# An antibody Fv against a DUF1508 protein

The target, a DUF1508 domain-containing protein from Acidithiobacillus ferrivorans: MHFSIKAIKAANKAAGQHFFDRSTMSFFQSRVCRKVTGHYFVTSERCRFDQSAKRTYTLRQVMDNGWISTVGDYGAYSTSRAAHAEAARLWDQDCLEIRQDEEADAGRWEAYTAA

The starting antibody Fv: VH: EVQLVESGGGLIQPGGSLRLSCAASGLMSDEDYMSWVRQAPGKGLEWVSVIGPLGKIGYADSVKGRFTISRDNSKNTLYLQMNSLRAEDTAVYYCARAPGPYHSWGQGTLVTVSS VL: DIQMTQSPSSLSASVGDRVTITCQASQDVSRFVNWYQQKPGKAPKLLIYDIDLLHTGVPSRFSGSGSGTDFTFTISSLQPEDIATYYCQQDGKAPLTFGQGTRLEIK

Predicted complex (target, then binder):
Amino acid sequence: MHFSIKAIKAANKAAGQHFFDRSTMSFFQSRVCRKVTGHYFVTSERCRFDQSAKRTYTLRQVMDNGWISTVGDYGAYSTSRAAHAEAARLWDQDCLEIRQDEEADAGRWEAYTAA
Amino acid sequence: EVQLVESGGGLIQPGGSLRLSCAASGLMSDEDYMSWVRQAPGKGLEWVSVIGPLGKIGYADSVKGRFTISRDNSKNTLYLQMNSLRAEDTAVYYCARAPGPYHSWGQGTLVTVSS
Amino acid sequence: DIQMTQSPSSLSASVGDRVTITCQASQDVSRFVNWYQQKPGKAPKLLIYDIDLLHTGVPSRFSGSGSGTDFTFTISSLQPEDIATYYCQQDGKAPLTFGQGTRLEIK
Repeated sequence: MHFSIKAIKAANKAAGQHFFDRSTMSFFQSRVCRKVTGHYFVTSERCRFDQSAKRTYTLRQVMDNGWISTVGDYGAYSTSRAAHAEAARLWDQDCLEIRQDEEADAGRWEAYTAA
Repeated sequence: EVQLVESGGGLIQPGGSLRLSCAASGLMSDEDYMSWVRQAPGKGLEWVSVIGPLGKIGYADSVKGRFTISRDNSKNTLYLQMNSLRAEDTAVYYCARAPGPYHSWGQGTLVTVSS
Repeated sequence: DIQMTQSPSSLSASVGDRVTITCQASQDVSRFVNWYQQKPGKAPKLLIYDIDLLHTGVPSRFSGSGSGTDFTFTISSLQPEDIATYYCQQDGKAPLTFGQGTRLEIK
């Protein structure tokens, strides 16, 4: 499965969430980091009414239906690197889970047919 | 879209306390900006307080130390605790949710501070 | 604190007229200027945010412009339903502040 930011935006628009709406992005001063890891991506935001506030980073995921949800807490990361590291960790776990499920299914099939 | 309904207004003596509530019809989260704005009879709009992401809070100077904004996302409710009320706090109090696809205002609740 | 000063405080115009309201900030407010409409007895309604971005569902006859400290709100062709008081607001620095309002009436 190949996600890009462009594909995520298209899926989200089709889902009707409008997460990337220009007005919402402008109000929250949101930026989207270009790197996508599986279905995980990172946004950053700044407090609107305090322009001296540091930008914070939020780990996001695009769901199968195109909806975007926050992974963990909003603004949990002080750097994009930290958010991307967690994305990589979660994606590795997701990939391991898929492989384990495939191996279990194969084992059930082999047991089924040996009888 | 989102509907907001304020409650808790009424007649109170100077020095008294009231707690205003604002119930939201849609889900609230730590990502939302929500504000209290007031309007004295026949006067313009005056911002009172805002709560934003990461617990960031702002107050108008006229209410600092006397008013406390808070929210309970599990109840989809914004609050304004008003202490040490003065005659000049008499106004219709509106709650508002951030601009963009989520921006809406309630119809207001009247607070009258009179002896 | 940042003061927002509107001009004029009131005006009358005919249906179809171009209406202009100005707002001056006491300090540079970057792009953080919003415009609201309030009809009598009703809650305010957001029209324009961040100087010139139309809120969803707002008719295209409404527009905003400006930069720094000087901002303009325009109705290109006044309609009867535009009778209201209009407010500018800055929300880039707490305390957030509104202009004093401009009451618009139809001749």

The site combined a helical stretch bearing S23, S26 and F27, a loop bearing R48 and F49, and a patch formed by R60, T70 and Y74. Binder residues are marked HC (heavy chain) or LC (light chain), and unmarked residues belong to the target. Numbering is sequential along each chain.

All structures and binding changes were computed by a model, not measured. Each step was compared with the reference, the best design up to then.

## 1. LC G92F

The binder was altered by LC G92F, at a CDR-L3 glycine that grazed the loop from R48 to Q51. Its predicted grip stayed about the same, and the mutation was not kept. The phenylalanine packed on Q51 and LC L53 reached S23, but these contacts with polar residues apparently added little.

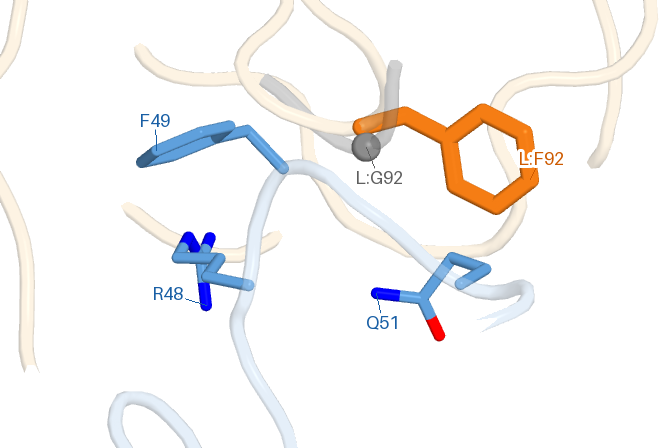
LC G92F beside target R48, F49 and Q51, with the old side chain gray, the new one orange and target residues blue. Each close-up shows one of several predicted models, with close polar atoms joined by dashes; the text goes by what most predictions agree on, which may be fewer bonds.

## 2. HC G100A and LC L96R

HC G100A replaced a glycine skimming S23 and T24, and LC L96R a leucine just touching F49. The predicted effect was much weaker binding. The model could not place the binder confidently. Crowding in CDR-H3 or a charge beside F49 could have been responsible.

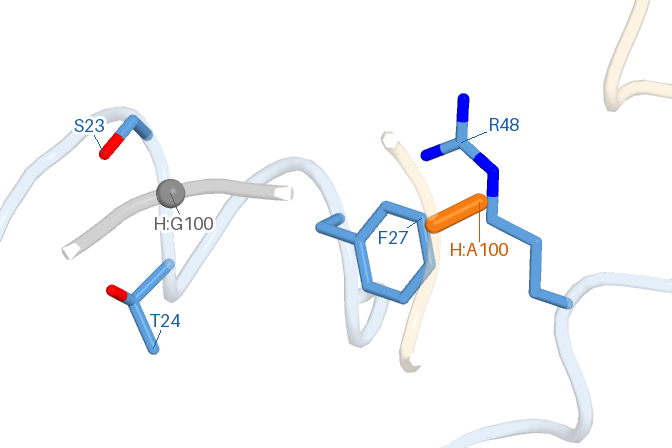
HC G100A overlaid on the reference pose, near target S23, T24, F27 and R48.

## 3. HC G55D and HC P101G

HC G55 had no steady target contact, and HC P101 brushed D21, S23 and T24. With HC G55D and HC P101G swapped in, the Fv ended up a far weaker predicted binder, with no reliable pose. Glycine and proline both influence backbone shape, so either mutation may have disturbed its loop.

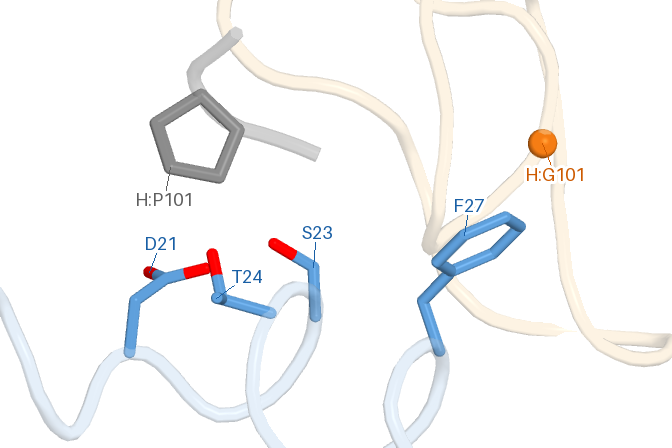
HC P101G overlaid on the reference pose, near target D21, S23, T24 and F27.

## 4. LC A94I

LC A94I altered an alanine whose backbone hydrogen-bonded to that of F49. The modelled grip was essentially unchanged, so the reference stood. Isoleucine packed on F49, but the hydrogen bond disappeared, perhaps cancelling the benefit. HC P99 also reached F49, and HC P101 replaced HC A98 against F27.

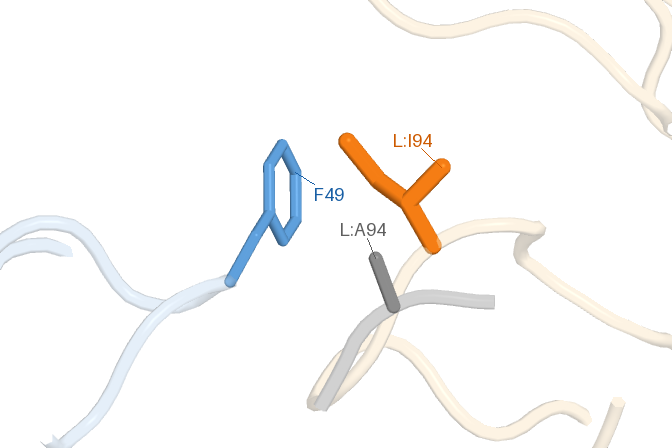
LC A94I beside target F49.

## 5. HC Y33V and HC G100Y

HC Y33V removed a tyrosine that packed on F27, F28, R48 and F49 and hydrogen-bonded to the R48 backbone. HC G100Y enlarged the glycine near S23 and T24. The computed effect was far weaker binding, and no dependable pose emerged. Lost aromatic packing, added bulk or both could explain this.

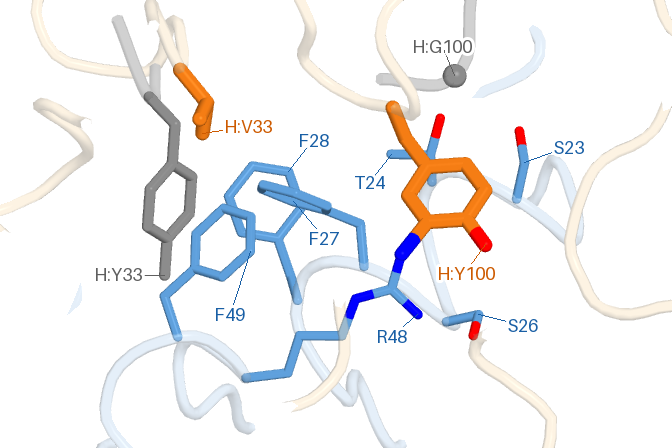
HC Y33V and HC G100Y with target S23, T24, S26, F27, F28, R48 and F49.

## 6. HC Y33D

HC Y33D changed only that tyrosine, lodged among three target phenylalanines and R48. The swap left a much weaker predicted binder. Aspartate retained just the packing on F49, probably being too short and polar to cover this aromatic surface.

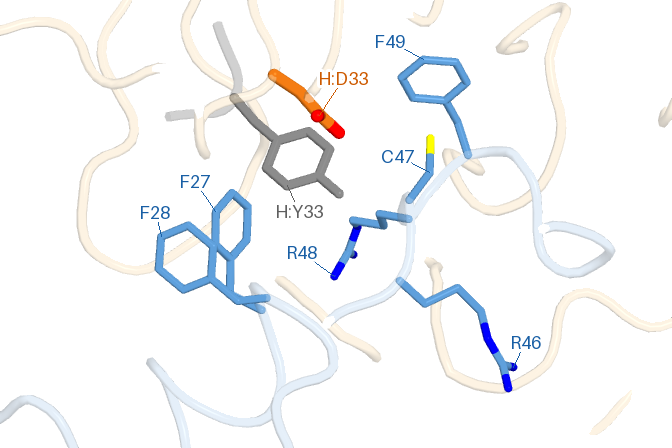
HC Y33D with target F27, F28, R46, C47, R48 and F49.

## 7. HC Y33M

HC Y33M put a flexible, hydrophobic side chain in the same aromatic surroundings. The predicted grip loosened sharply, and the pose became uncertain. Together with the aspartate result, this suggested that the position needed tyrosine's broad ring, and possibly its hydroxyl, more than hydrophobicity alone.

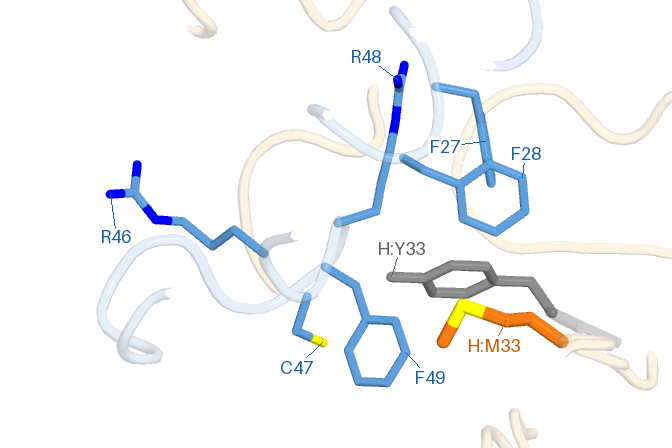
HC Y33M overlaid on the reference pose, near target F27, F28, R48 and F49.

## 8. HC P101K

HC P101K replaced the CDR-H3 proline lying lightly against D21, S23 and T24. The expected effect was a steep fall in binding, with no trustworthy pose. Such slight contacts hardly explained the loss, so the compact, rigid proline may have mattered for loop shape.

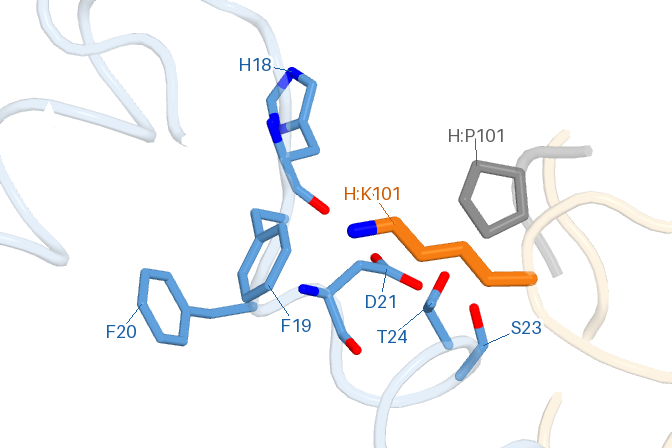
HC P101K overlaid on the reference pose, near target H18, F19, D21, S23 and T24.

## 9. HC E31H and HC P99F

HC E31 formed a salt bridge with R60, hydrogen-bonded to T70 and packed on Y74, while HC P99 rested on F27. Swapping in HC E31H and HC P99F gave a far weaker predicted binder that could not be confidently positioned. Histidine gave up the negative charge facing R60, and phenylalanine may have distorted CDR-H3, but their effects were not separated.

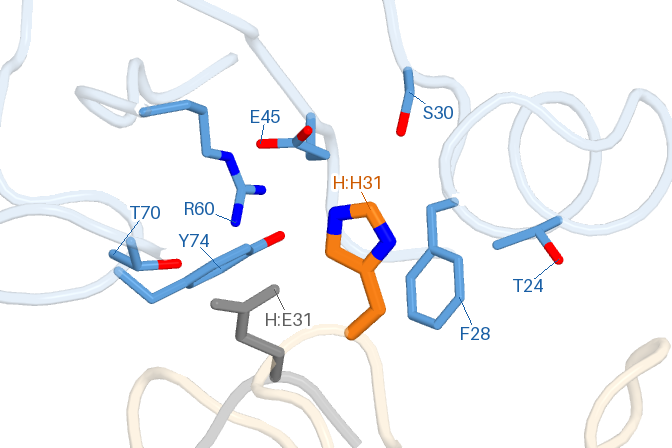
HC E31H overlaid on the reference pose, near target E45, R60, T70 and Y74.

## 10. LC L96V

LC L96V shortened the leucine at the edge of F49. The computed grip loosened greatly, leaving no convincing pose. Since arginine here had also accompanied a large loss, leucine's particular shape may have supported F49 or the junction between the antibody chains.

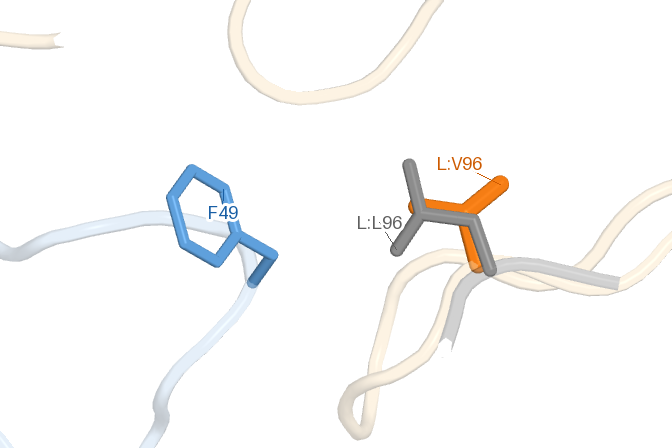
LC L96V overlaid on the reference pose, beside target F49.

## 11. HC L54P and LC D91N

HC L54P replaced a leucine packed on T56, Y74 and G75, and LC D91N neutralized an aspartate that packed and formed a salt bridge with R48. The modelled effect was much weaker binding, with the pose unresolved. Either a constrained CDR-H2 or the missing charge pair could have accounted for it.

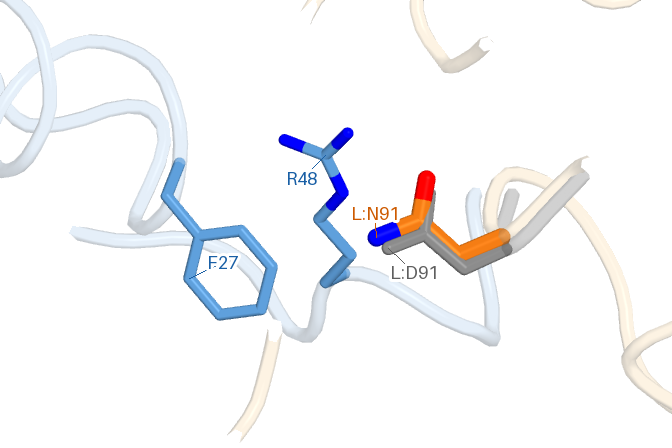
LC D91N overlaid on the reference pose, near target F27 and R48.

## 12. HC P101V and LC D50N

HC P101V changed the proline near S23 and T24. LC D50N changed an aspartate that hydrogen-bonded to S26 and formed a salt bridge with R48. With both swapped in, predicted binding dropped heavily and no pose was credible. Asparagine could not pair charges with R48, but the proline's loss alone might have sufficed.

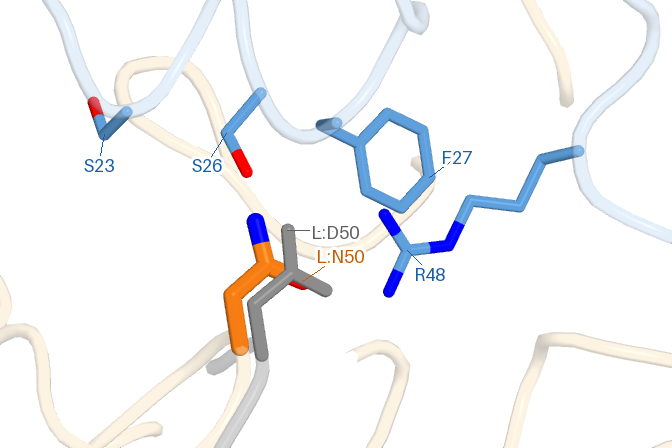
LC D50N overlaid on the reference pose, near target S23, S26, F27 and R48.

## 13. LC Y49D

The binder was altered by LC Y49D, at a framework tyrosine that packed on S23 and hydrogen-bonded to its side chain and backbone. Its predicted grip tightened, and this variant became the reference. Aspartate scarcely reached S23, so direct contacts did not explain the gain. Extra negative charge near R22 and R48 may have helped.

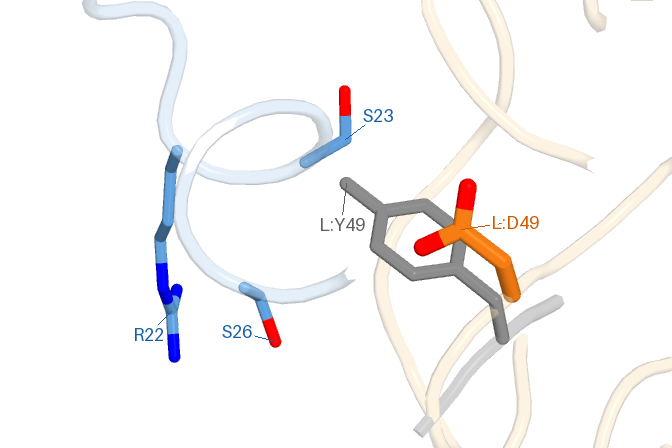
LC Y49D with target R22, S23 and S26.

## 14. LC D50L

In the new reference, LC D50L replaced the aspartate bonded to S26 and R48. The predicted effect was far weaker binding, and the mutation was dropped. Leucine merely packed on S26, and HC P99 lost contact with F27. LC D49 took up a salt bridge with R48, but apparently could not replace an acid placed to engage both S26 and R48.

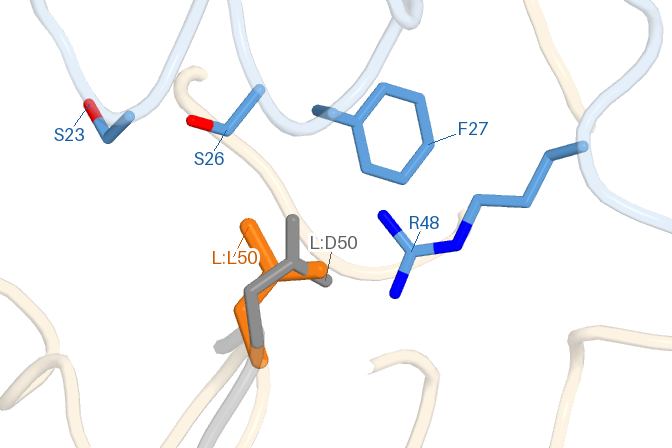
LC D50L with target S23, S26, F27 and R48.

## 15. LC F32Y and LC A94W

LC F32 packed on Q29, R48 and Q51, while LC A94 now touched F49 as well as bonding to its backbone. With LC F32Y and LC A94W swapped in, the Fv ended up a stronger predicted binder, and both were kept.

The new tyrosine hydrogen-bonded to Q29 and stayed against R48. Tryptophan packed on F49 and, unlike isoleucine, preserved the backbone bond. HC Y33 gained C47 but lost F28 and R48, while HC K56 packed on target D50 and HC L54 on G75. The added hydroxyl, the larger ring or both may have supplied the gain.

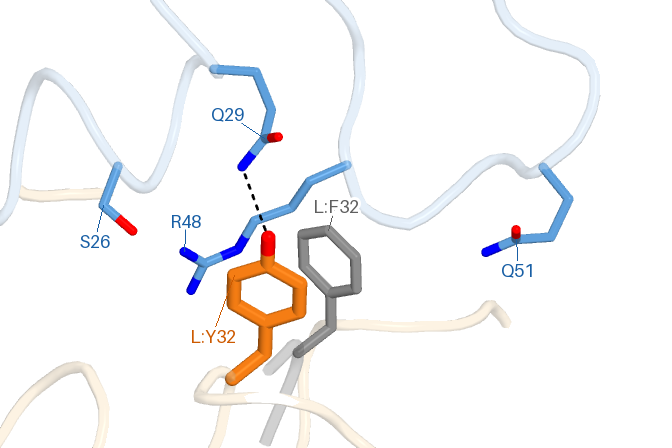
LC F32Y with target S26, Q29, R48 and Q51.

## What the target wanted

The best design carried LC F32Y, LC Y49D and LC A94W. It was predicted to bind far better than the start, with a confidently modelled interface.

Its sequence: VH: EVQLVESGGGLIQPGGSLRLSCAASGLMSDEDYMSWVRQAPGKGLEWVSVIGPLGKIGYADSVKGRFTISRDNSKNTLYLQMNSLRAEDTAVYYCARAPGPYHSWGQGTLVTVSS VL: DIQMTQSPSSLSASVGDRVTITCQASQDVSRYVNWYQQKPGKAPKLLIDDIDLLHTGVPSRFSGSGSGTDFTFTISSLQPEDIATYYCQQDGKWPLTFGQGTRLEIK

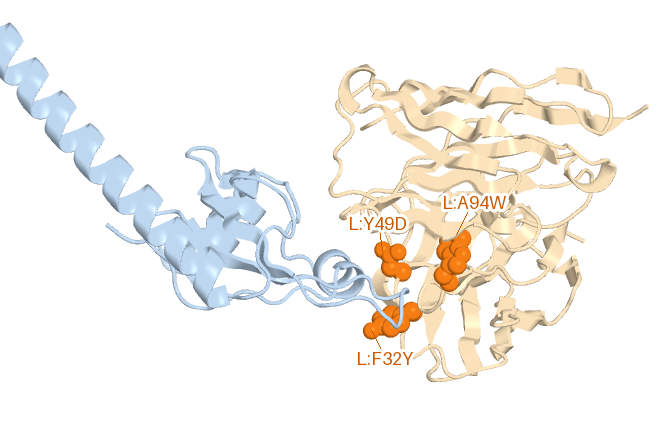
The final complex, with the target pale blue, the binder pale orange and the changed side chains as orange spheres.

The predictions favored acids around R48: LC D50 most clearly, and probably LC D91. They also preferred aspartate to tyrosine at LC 49. The aromatic surface of F27 and F49 called for tyrosine at HC 33 and leucine at LC 96, while CDR-H3 was best served by proline at HC 101. LC Y32, bonding to Q29, and LC W94, against F49, were favored as a pair. HC E31 at R60 and HC L54 at Y74 held the remaining patch, though neither was tested alone.

The changes to avoid, by these predictions, were shrinking HC Y33, removing the charge of LC D50, and replacing HC P101 or LC L96, however slight their initial contacts looked.